User: The target is a monooxygenase from Actinomycetes, possibly a single domain of it: MSAAESAMSSGESVGPVLHATPFARTVISAIRDENEQVVVQDEGAYLRVLAPRICRLSRAGLEAATGVAVRFPGELEVVMSSFTGIMQLTEDDAVWRLAGEPS

The starting design is an 88-residue minibinder: HRTYTIDEDVTVEDGKLTVDVEPDKFSFTVTVDEDEEDGEEELTLKDGDEEIDVTIIIRNGRLTITIRFPDGRPVYFVFDLNELFAIQ

Backbone model:
């Protein structure tokens, strides 16, 4: 059982829930590049992305994965139906973390 | 370009979400009841010649707190109210 799967069992995983589109799979690839332990749960129309305690995605990382400029965070928001944890968004970063955890 | 520090503390108790936010030297608190209606509120916090604008939106089961620093770039904090109240 990975650390991400253990955090899921204890309710300590966080991350976005994305519509299952080609762009969302690129977002997931970028998230895997920026986070060491990521679990993706395929729920059919949705992909639930979970990392233990904190999940990070940068605009630069997403643009590296797409190979083109990304309107951030707008294009992320279009594919993100929900999320687990508290989300902080800037023009450069998206972060999901547990409630009550220092950033 | 400036780097801004933002701290927040989140408490859920008795059907009430309390978010204490400390962007740089400013401080404010947002309180949301579990049955709170959708709405929007804007406030400006000032300290001497420095100010920030804060927009608070409750819509579609989400609380969004937008903080705009003097350079105009926003920082968004987004809370899933349905999820947060489910964990109490």
């Amino acid at each position: 059982m990975s650390a991400a799967e253990s955090a899921m069992s204890s309710g300590e995983s966080v991350g976005p829930v994305l519509h299952a589109t080609p762009f969302a799979r690129t977002v997931i690839s970028a998230i895997r590049d920026e986070n060491e332990q990521v679990v993706v749960q395929d729920e059919g129309a949705y992909l639930r992305v979970l990392a233990p305690r904190i999940c990070r995605l940068s605009r630069a990382g997403l643009e590296a994965a797409t190979g083109v400029a990304v309107r951030f965070p707008g294009e992320l928001e279009v594919v993100m139906s929900s999320f687990t944890g508290i989300m902080q968004l800037t023009e450069d970063d998206a972060v999901w973390r547990l409630a009550g955890e220092p950033s | 370009h400036r780097t801004y520090t933002i701290d927040e503390d989140v408490t859920v108790e008795d059907g009430k979400l309390t978010v204490d936010v400390e962007p740089d030297k400013f401080s404010f608190t947002v309180t949301v009841d579990e049955d709170e209606e959708d709405g929007e509120e804007e406030l400006t916090l000032k300290d001497g010649d420095e100010e920030i604008d804060v927009t608070i939106i409750i819509r579609n089961g989400r609380l969004t707190i937008t903080i705009r620093f003097p350079d105009g770039r926003p920082v968004y904090f987004v809370f899933d109210l349905n999820e947060l109240f489910a964990i109490q």

Where do they meet?

Model: Mainly along binder strand 7, where Tyr76 and Val78 pair through backbone hydrogen bonds with target Leu89 and Met87. The strand's side chains rest against target Phe83, Ile86 and their neighbours. From binder strand 1, Val10 also reaches target Ile86, and Glu8 forms a salt bridge with target Arg97. All structures and binding effects here are computed, with none measured in a laboratory.

User: Each step mutates the incumbent, the best binder so far. What does Phe79 to Glu do, in strand 7?

Model: Predicted affinity falls sharply. Phe79 lies against target Ile86, whereas the glutamate variant cannot be placed reliably on the target. A charge probably suits this hydrophobic spot poorly. Phe79 stays.

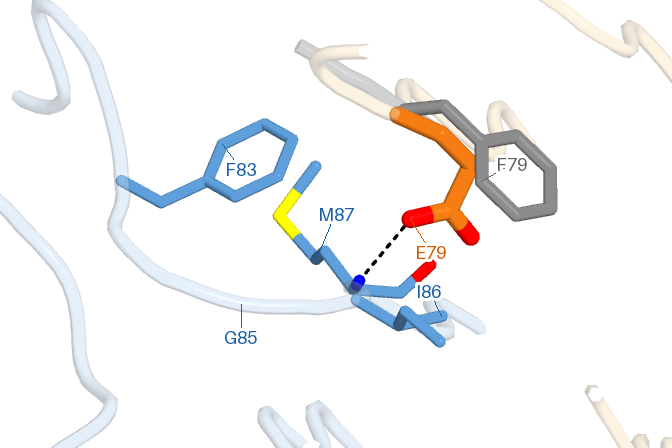
Phe79 to Glu, with the old side chain gray, the new one orange, and target Phe83, Gly85, Ile86 and Met87 blue. Only one of the repeated predictions is pictured each time, with dashes for its possible hydrogen bonds; the discussion ignores those that don't recur across predictions.

User: And Tyr76 to Trp, on the same strand?

Model: Predicted affinity rises greatly. Tryptophan keeps tyrosine's backbone pairing and packing with target Leu89 and extends to target Pro73 and Thr90. Binder Pro74 also gains contact with target Glu91. The larger ring likely buries more nonpolar surface. Trp76 joins the incumbent.

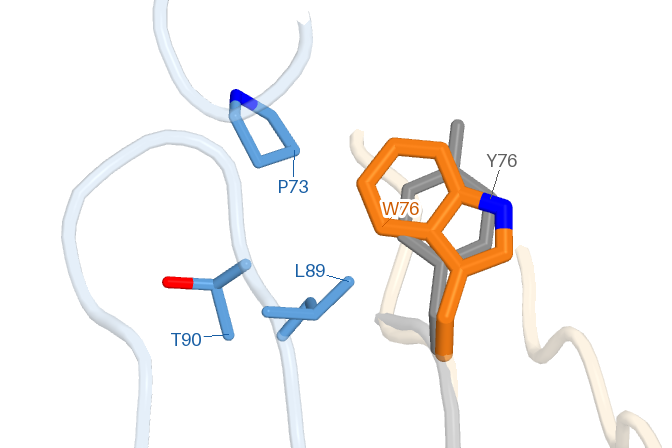
Tyr76 to Trp, beside target Pro73, Leu89 and Thr90.

User: What about Arg62 to Met in strand 6, with Val75 to Leu in strand 7?

Model: There is a large fall in predicted affinity, so neither is kept. Arg62 skims target Ser81 through Phe83, while methionine finds no lasting contact. Val75 sits against target Gln88 and Thr90, but leucine only grazes Leu89 and Thr90. Valine's strand-favoring branched shape may fit better, though either mutation could be responsible.

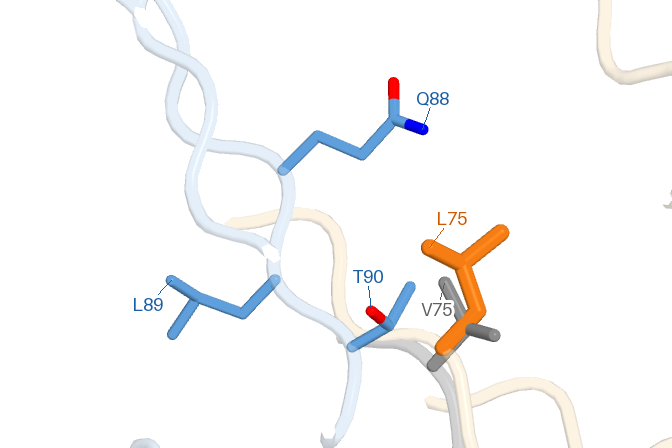
Val75 to Leu, near target Gln88, Leu89 and Thr90.

User: How does Phe77 to Leu in strand 7 fare, alongside Leu84 to Gly in helix 1?

Model: Predicted affinity falls, and the incumbent stands. Leu77 still meets target Gln88, as phenylalanine does, while Gly84 gives up a faint contact with target Ala99. The smaller side chain at 77 may cover less surface, or glycine may loosen the helix; this step cannot separate the two.

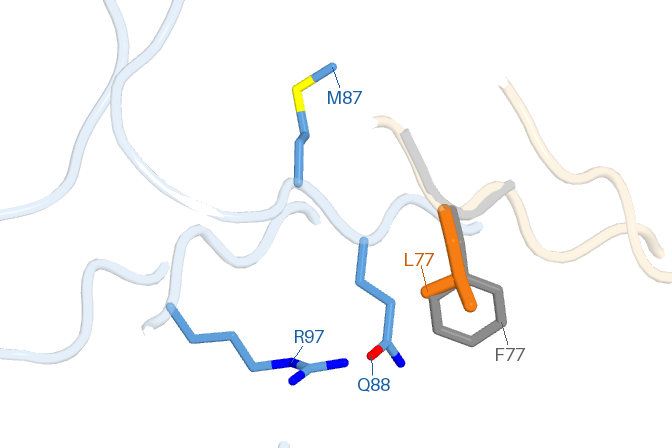
Phe77 to Leu, with target Met87, Gln88 and Arg97.

User: What happens with Phe79 to Arg?

Model: Predicted affinity falls steeply. The ring's packing against target Ile86 gives way to an uncertain binding arrangement. Since both charges fare badly, the missing hydrophobic ring is a plausible common cause. Phe79 remains.

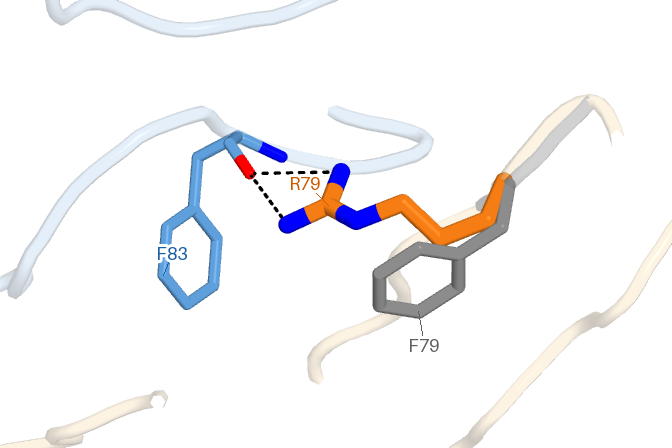
Phe79 to Arg near target Phe83, with the old binder laid onto the new pose.

User: And Phe79 to Ser?

Model: Again predicted affinity falls a long way, and the mutation is dropped. Serine still contacts target Ile86, but binder Glu8 loses its salt bridge to target Arg97. Merely reaching the isoleucine seems insufficient: all three replacements suggest that it needs a large nonpolar partner.

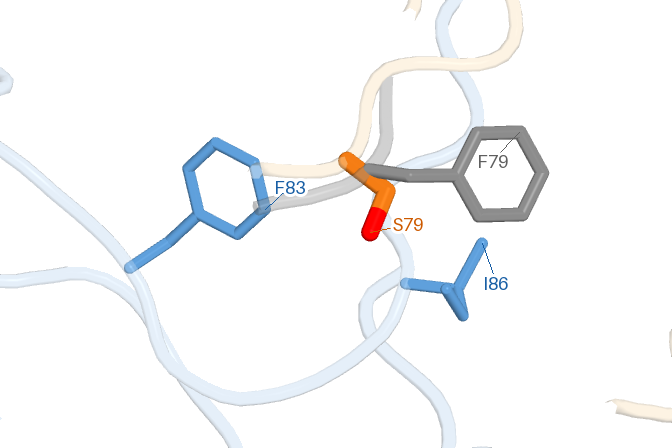
Phe79 to Ser, beside target Phe83 and Ile86.

User: What does Val10 to His do, in strand 1?

Model: Predicted affinity is about unchanged. Histidine keeps valine's contact with target Ile86, adds Ala99 and Gly100, and hydrogen bonds to that glycine's backbone. Binder Glu8 gains hydrogen bonds to target Ser103, and binder Leu84 meets target Ile86. These additions do not explain the flat result, and Val10 stays.

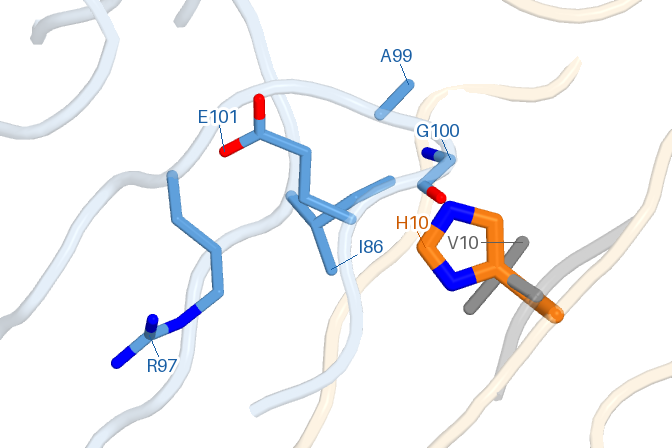
Val10 to His, among target Ile86, Arg97, Ala99 and Gly100.

User: How about Val78 to Ala, in strand 7?

Model: This brings a large fall in predicted affinity and is not kept. Valine nestles against target Phe83 and Met87 and pairs with the latter's backbone; with alanine, no dependable complex emerges. Alanine offers less nonpolar surface and favors strands less, and either could undermine the pairing.

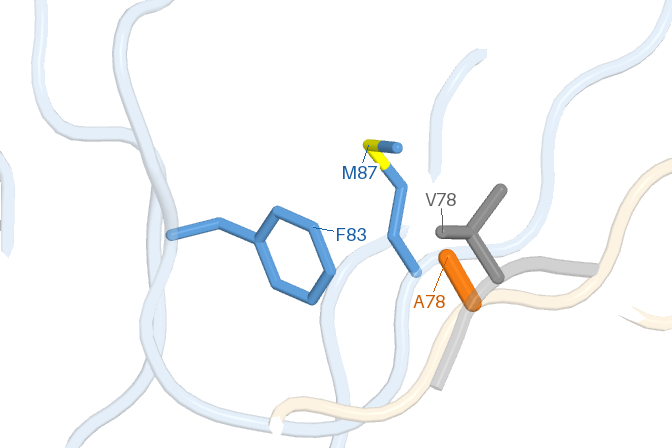
Val78 to Ala, next to target Phe83 and Met87.

User: And Val10 to Ile?

Model: Predicted affinity holds roughly steady. Both side chains lean on target Ile86, and the extra carbon finds no new partner, suggesting room to spare with little to gain. The incumbent keeps valine.

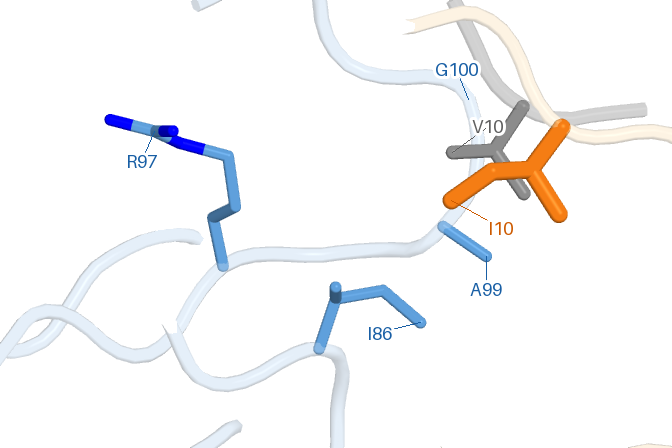
Val10 to Ile, with target Ile86, Arg97, Ala99 and Gly100.

User: What comes of Val78 to Tyr with Asp80 to Asn, both in strand 7?

Model: Predicted affinity rises, and both enter the incumbent. Tyr78 preserves valine's contacts with target Phe83 and Met87 and also reaches Leu89. Where Asp80 only brushes target Phe83, Asn80 settles against it and hydrogen bonds to its backbone. Binder Glu83 gains a hydrogen bond to the backbone of target Gly85. Broader aromatic packing may help, as may an amide that can donate a hydrogen bond, but neither mutation can take the credit alone.

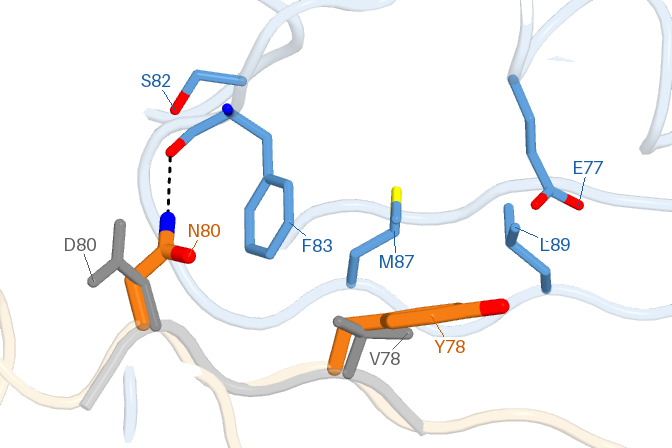
Val78 to Tyr and Asp80 to Asn, with target Glu77, Phe83, Met87 and Leu89.

User: What about Glu8 to Lys in strand 1, together with Val75 to Ser?

Model: Predicted affinity falls, so both are set aside. Lys8 loses the salt bridge to target Arg97 and only skims Ile86 and Glu101. Ser75 reduces valine's packing against target Gln88 and Thr90 to a light touch. Binder Arg73 also loses its salt bridge to target Glu91, and binder Glu83 its contact with target Thr84. Charge reversal and thinner packing could each contribute.

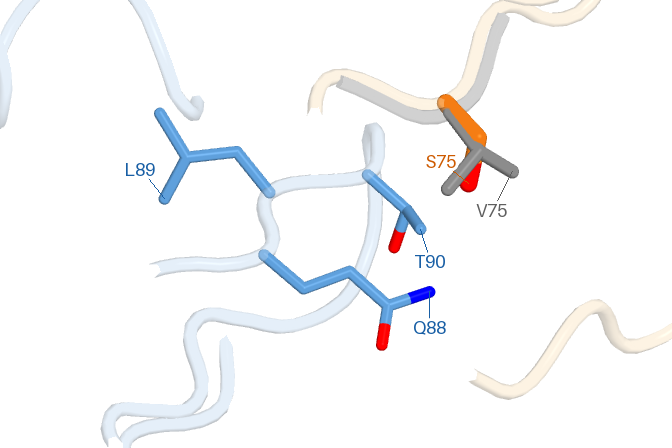
Val75 to Ser, beside target Gln88, Leu89 and Thr90.

User: And Arg62 to Glu with Leu84 to Glu?

Model: Predicted affinity falls heavily, leaving the incumbent in place. Both positions stay marginal, 62 near target Phe83 and 84 near target Ala99, now also Gly85 and Ile86. Binder Tyr78 gains a hydrogen bond to target Glu77, but binder Asn80 loses its bond to target Phe83. That loss, or extra negative charge facing an acidic target, may matter, though each mutation's share is unclear.

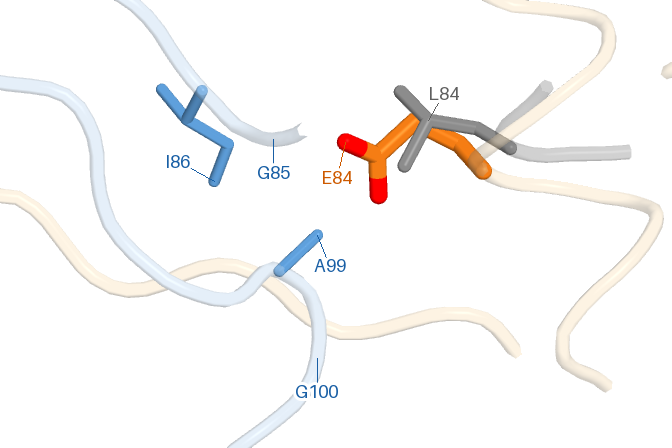
Leu84 to Glu, near target Gly85, Ile86, Ala99 and Gly100.

User: What does Val75 to Glu do by itself?

Model: Predicted affinity falls. Glutamate still lies against target Thr90 but trades valine's packing with target Gln88 for a hydrogen bond. That bond apparently cannot make up for losing a compact, strand-favoring side chain, a reading consistent with the leucine and serine variants. Val75 stays.

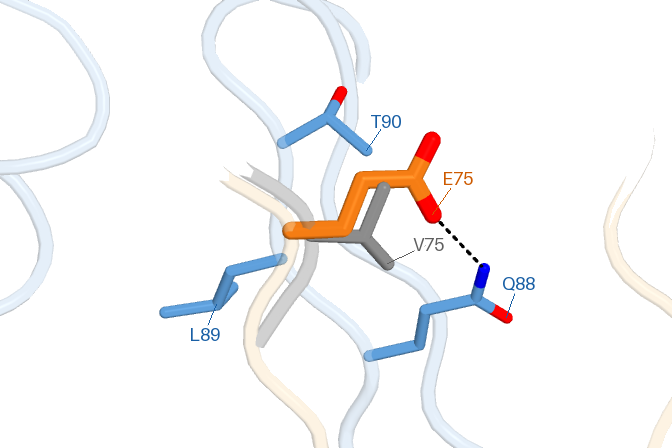
Val75 to Glu, alongside target Gln88, Leu89 and Thr90.

User: How do Arg73 to Lys and Tyr78 to Leu fare together, in strand 7?

Model: The result is a fall in predicted affinity, and neither carries forward. Arg73 forms salt bridges with target Glu91 and Asp92, whereas lysine hardly reaches the former. Leu78 keeps tyrosine's target partners, Phe83, Met87 and Leu89. Arginine's broad charged group may span the two acids better, but reduced bulk at 78 could also count.

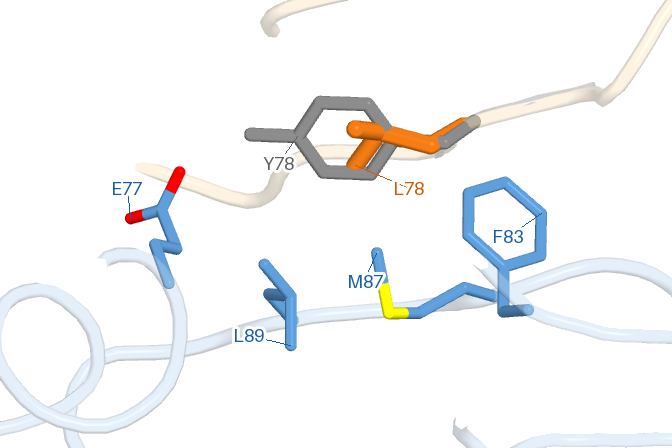
Tyr78 to Leu, among target Glu77, Phe83, Met87 and Leu89.

User: What about Val10 to His on the present incumbent?

Model: Predicted affinity again stays about level. Valine already meets target Ile86 and Ala99, and histidine adds packing and a hydrogen bond with target Gly100. The earlier gains at binder Glu8 and Leu84 recur, while binder Val75 loses contact with target Gln88. Added contacts need not mean tighter predicted binding, and Val10 is retained.

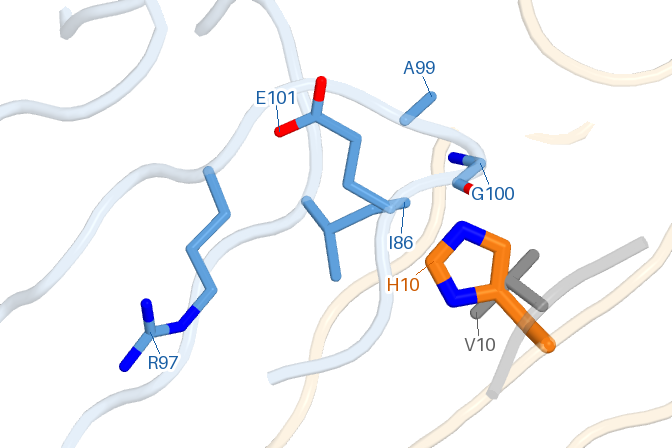
Val10 to His, near target Ile86, Ala99, Gly100 and Glu101.

User: And Asn80 to Gly?

Model: Predicted affinity falls sharply, so Asn80 remains. Asparagine holds target Phe83 through packing and a hydrogen bond, while the glycine variant has no trustworthy placement. Removing the side chain and freeing the backbone probably unsettles this end of the strand.

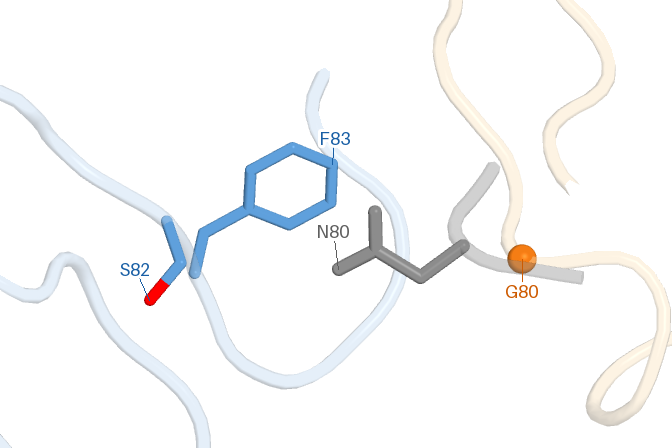
Asn80 to Gly, beside target Ser82 and Phe83.

User: What does Ile87 to Leu do, in helix 1?

Model: Predicted affinity rises, and Leu87 joins the incumbent. Isoleucine has no persistent target contact, and leucine just grazes target Ala99, which hardly explains the gain. Leucine's greater preference for helices may steady this part of the binder.

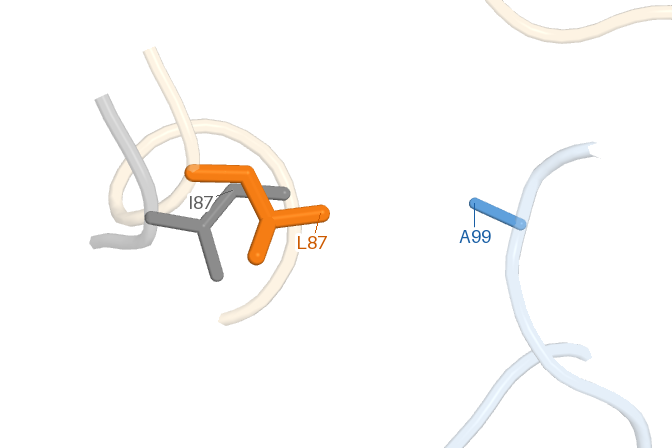
Ile87 to Leu, near target Ala99.

User: Which design is best overall?

Model: The one carrying Trp76, Tyr78, Asn80 and Leu87. Its predicted affinity is far above that of the start, and its interface is modelled with confidence. Its sequence is: HRTYTIDEDVTVEDGKLTVDVEPDKFSFTVTVDEDEEDGEEELTLKDGDEEIDVTIIIRNGRLTITIRFPDGRPVWFYFNLNELFALQ

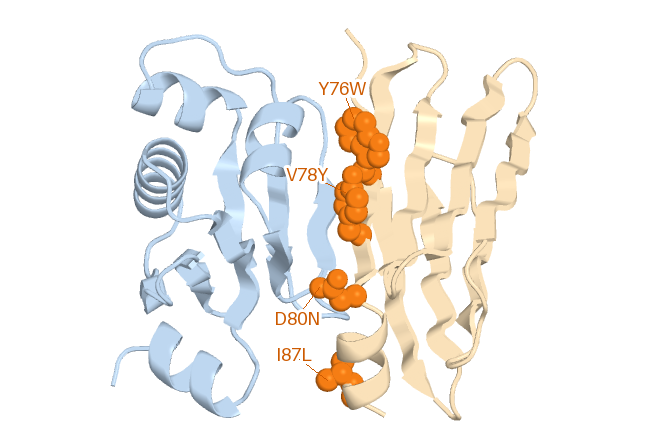
The final complex, with the target pale blue, the binder pale orange, and side chains that differ from the start as orange spheres.

User: What does this target want from a binder?

Model: The predictions favor a strand that pairs with the backbone of target Met87 and Leu89 and covers the nearby nonpolar surface with large side chains. That means binder Trp76 against target Pro73 and Leu89, and binder Phe79 against target Ile86. They also favor the binder combination of aromatic Tyr78 and hydrogen-bonding Asn80 around target Phe83, with compact Val75 facing target Gln88 and Thr90.

At the edges, binder Glu8 complements target Arg97, and binder Arg73 complements target Glu91 and Asp92. Support for those charges, and for keeping binder Arg62, Phe77 and Leu84, comes only from paired mutations. Leucine is preferred over isoleucine at binder position 87, while position 10 accepts valine, isoleucine or histidine about equally.

In the binder, the predictions argue against charged or small polar residues at 79, alanine at 78, glycine at 80 and glutamate at 75.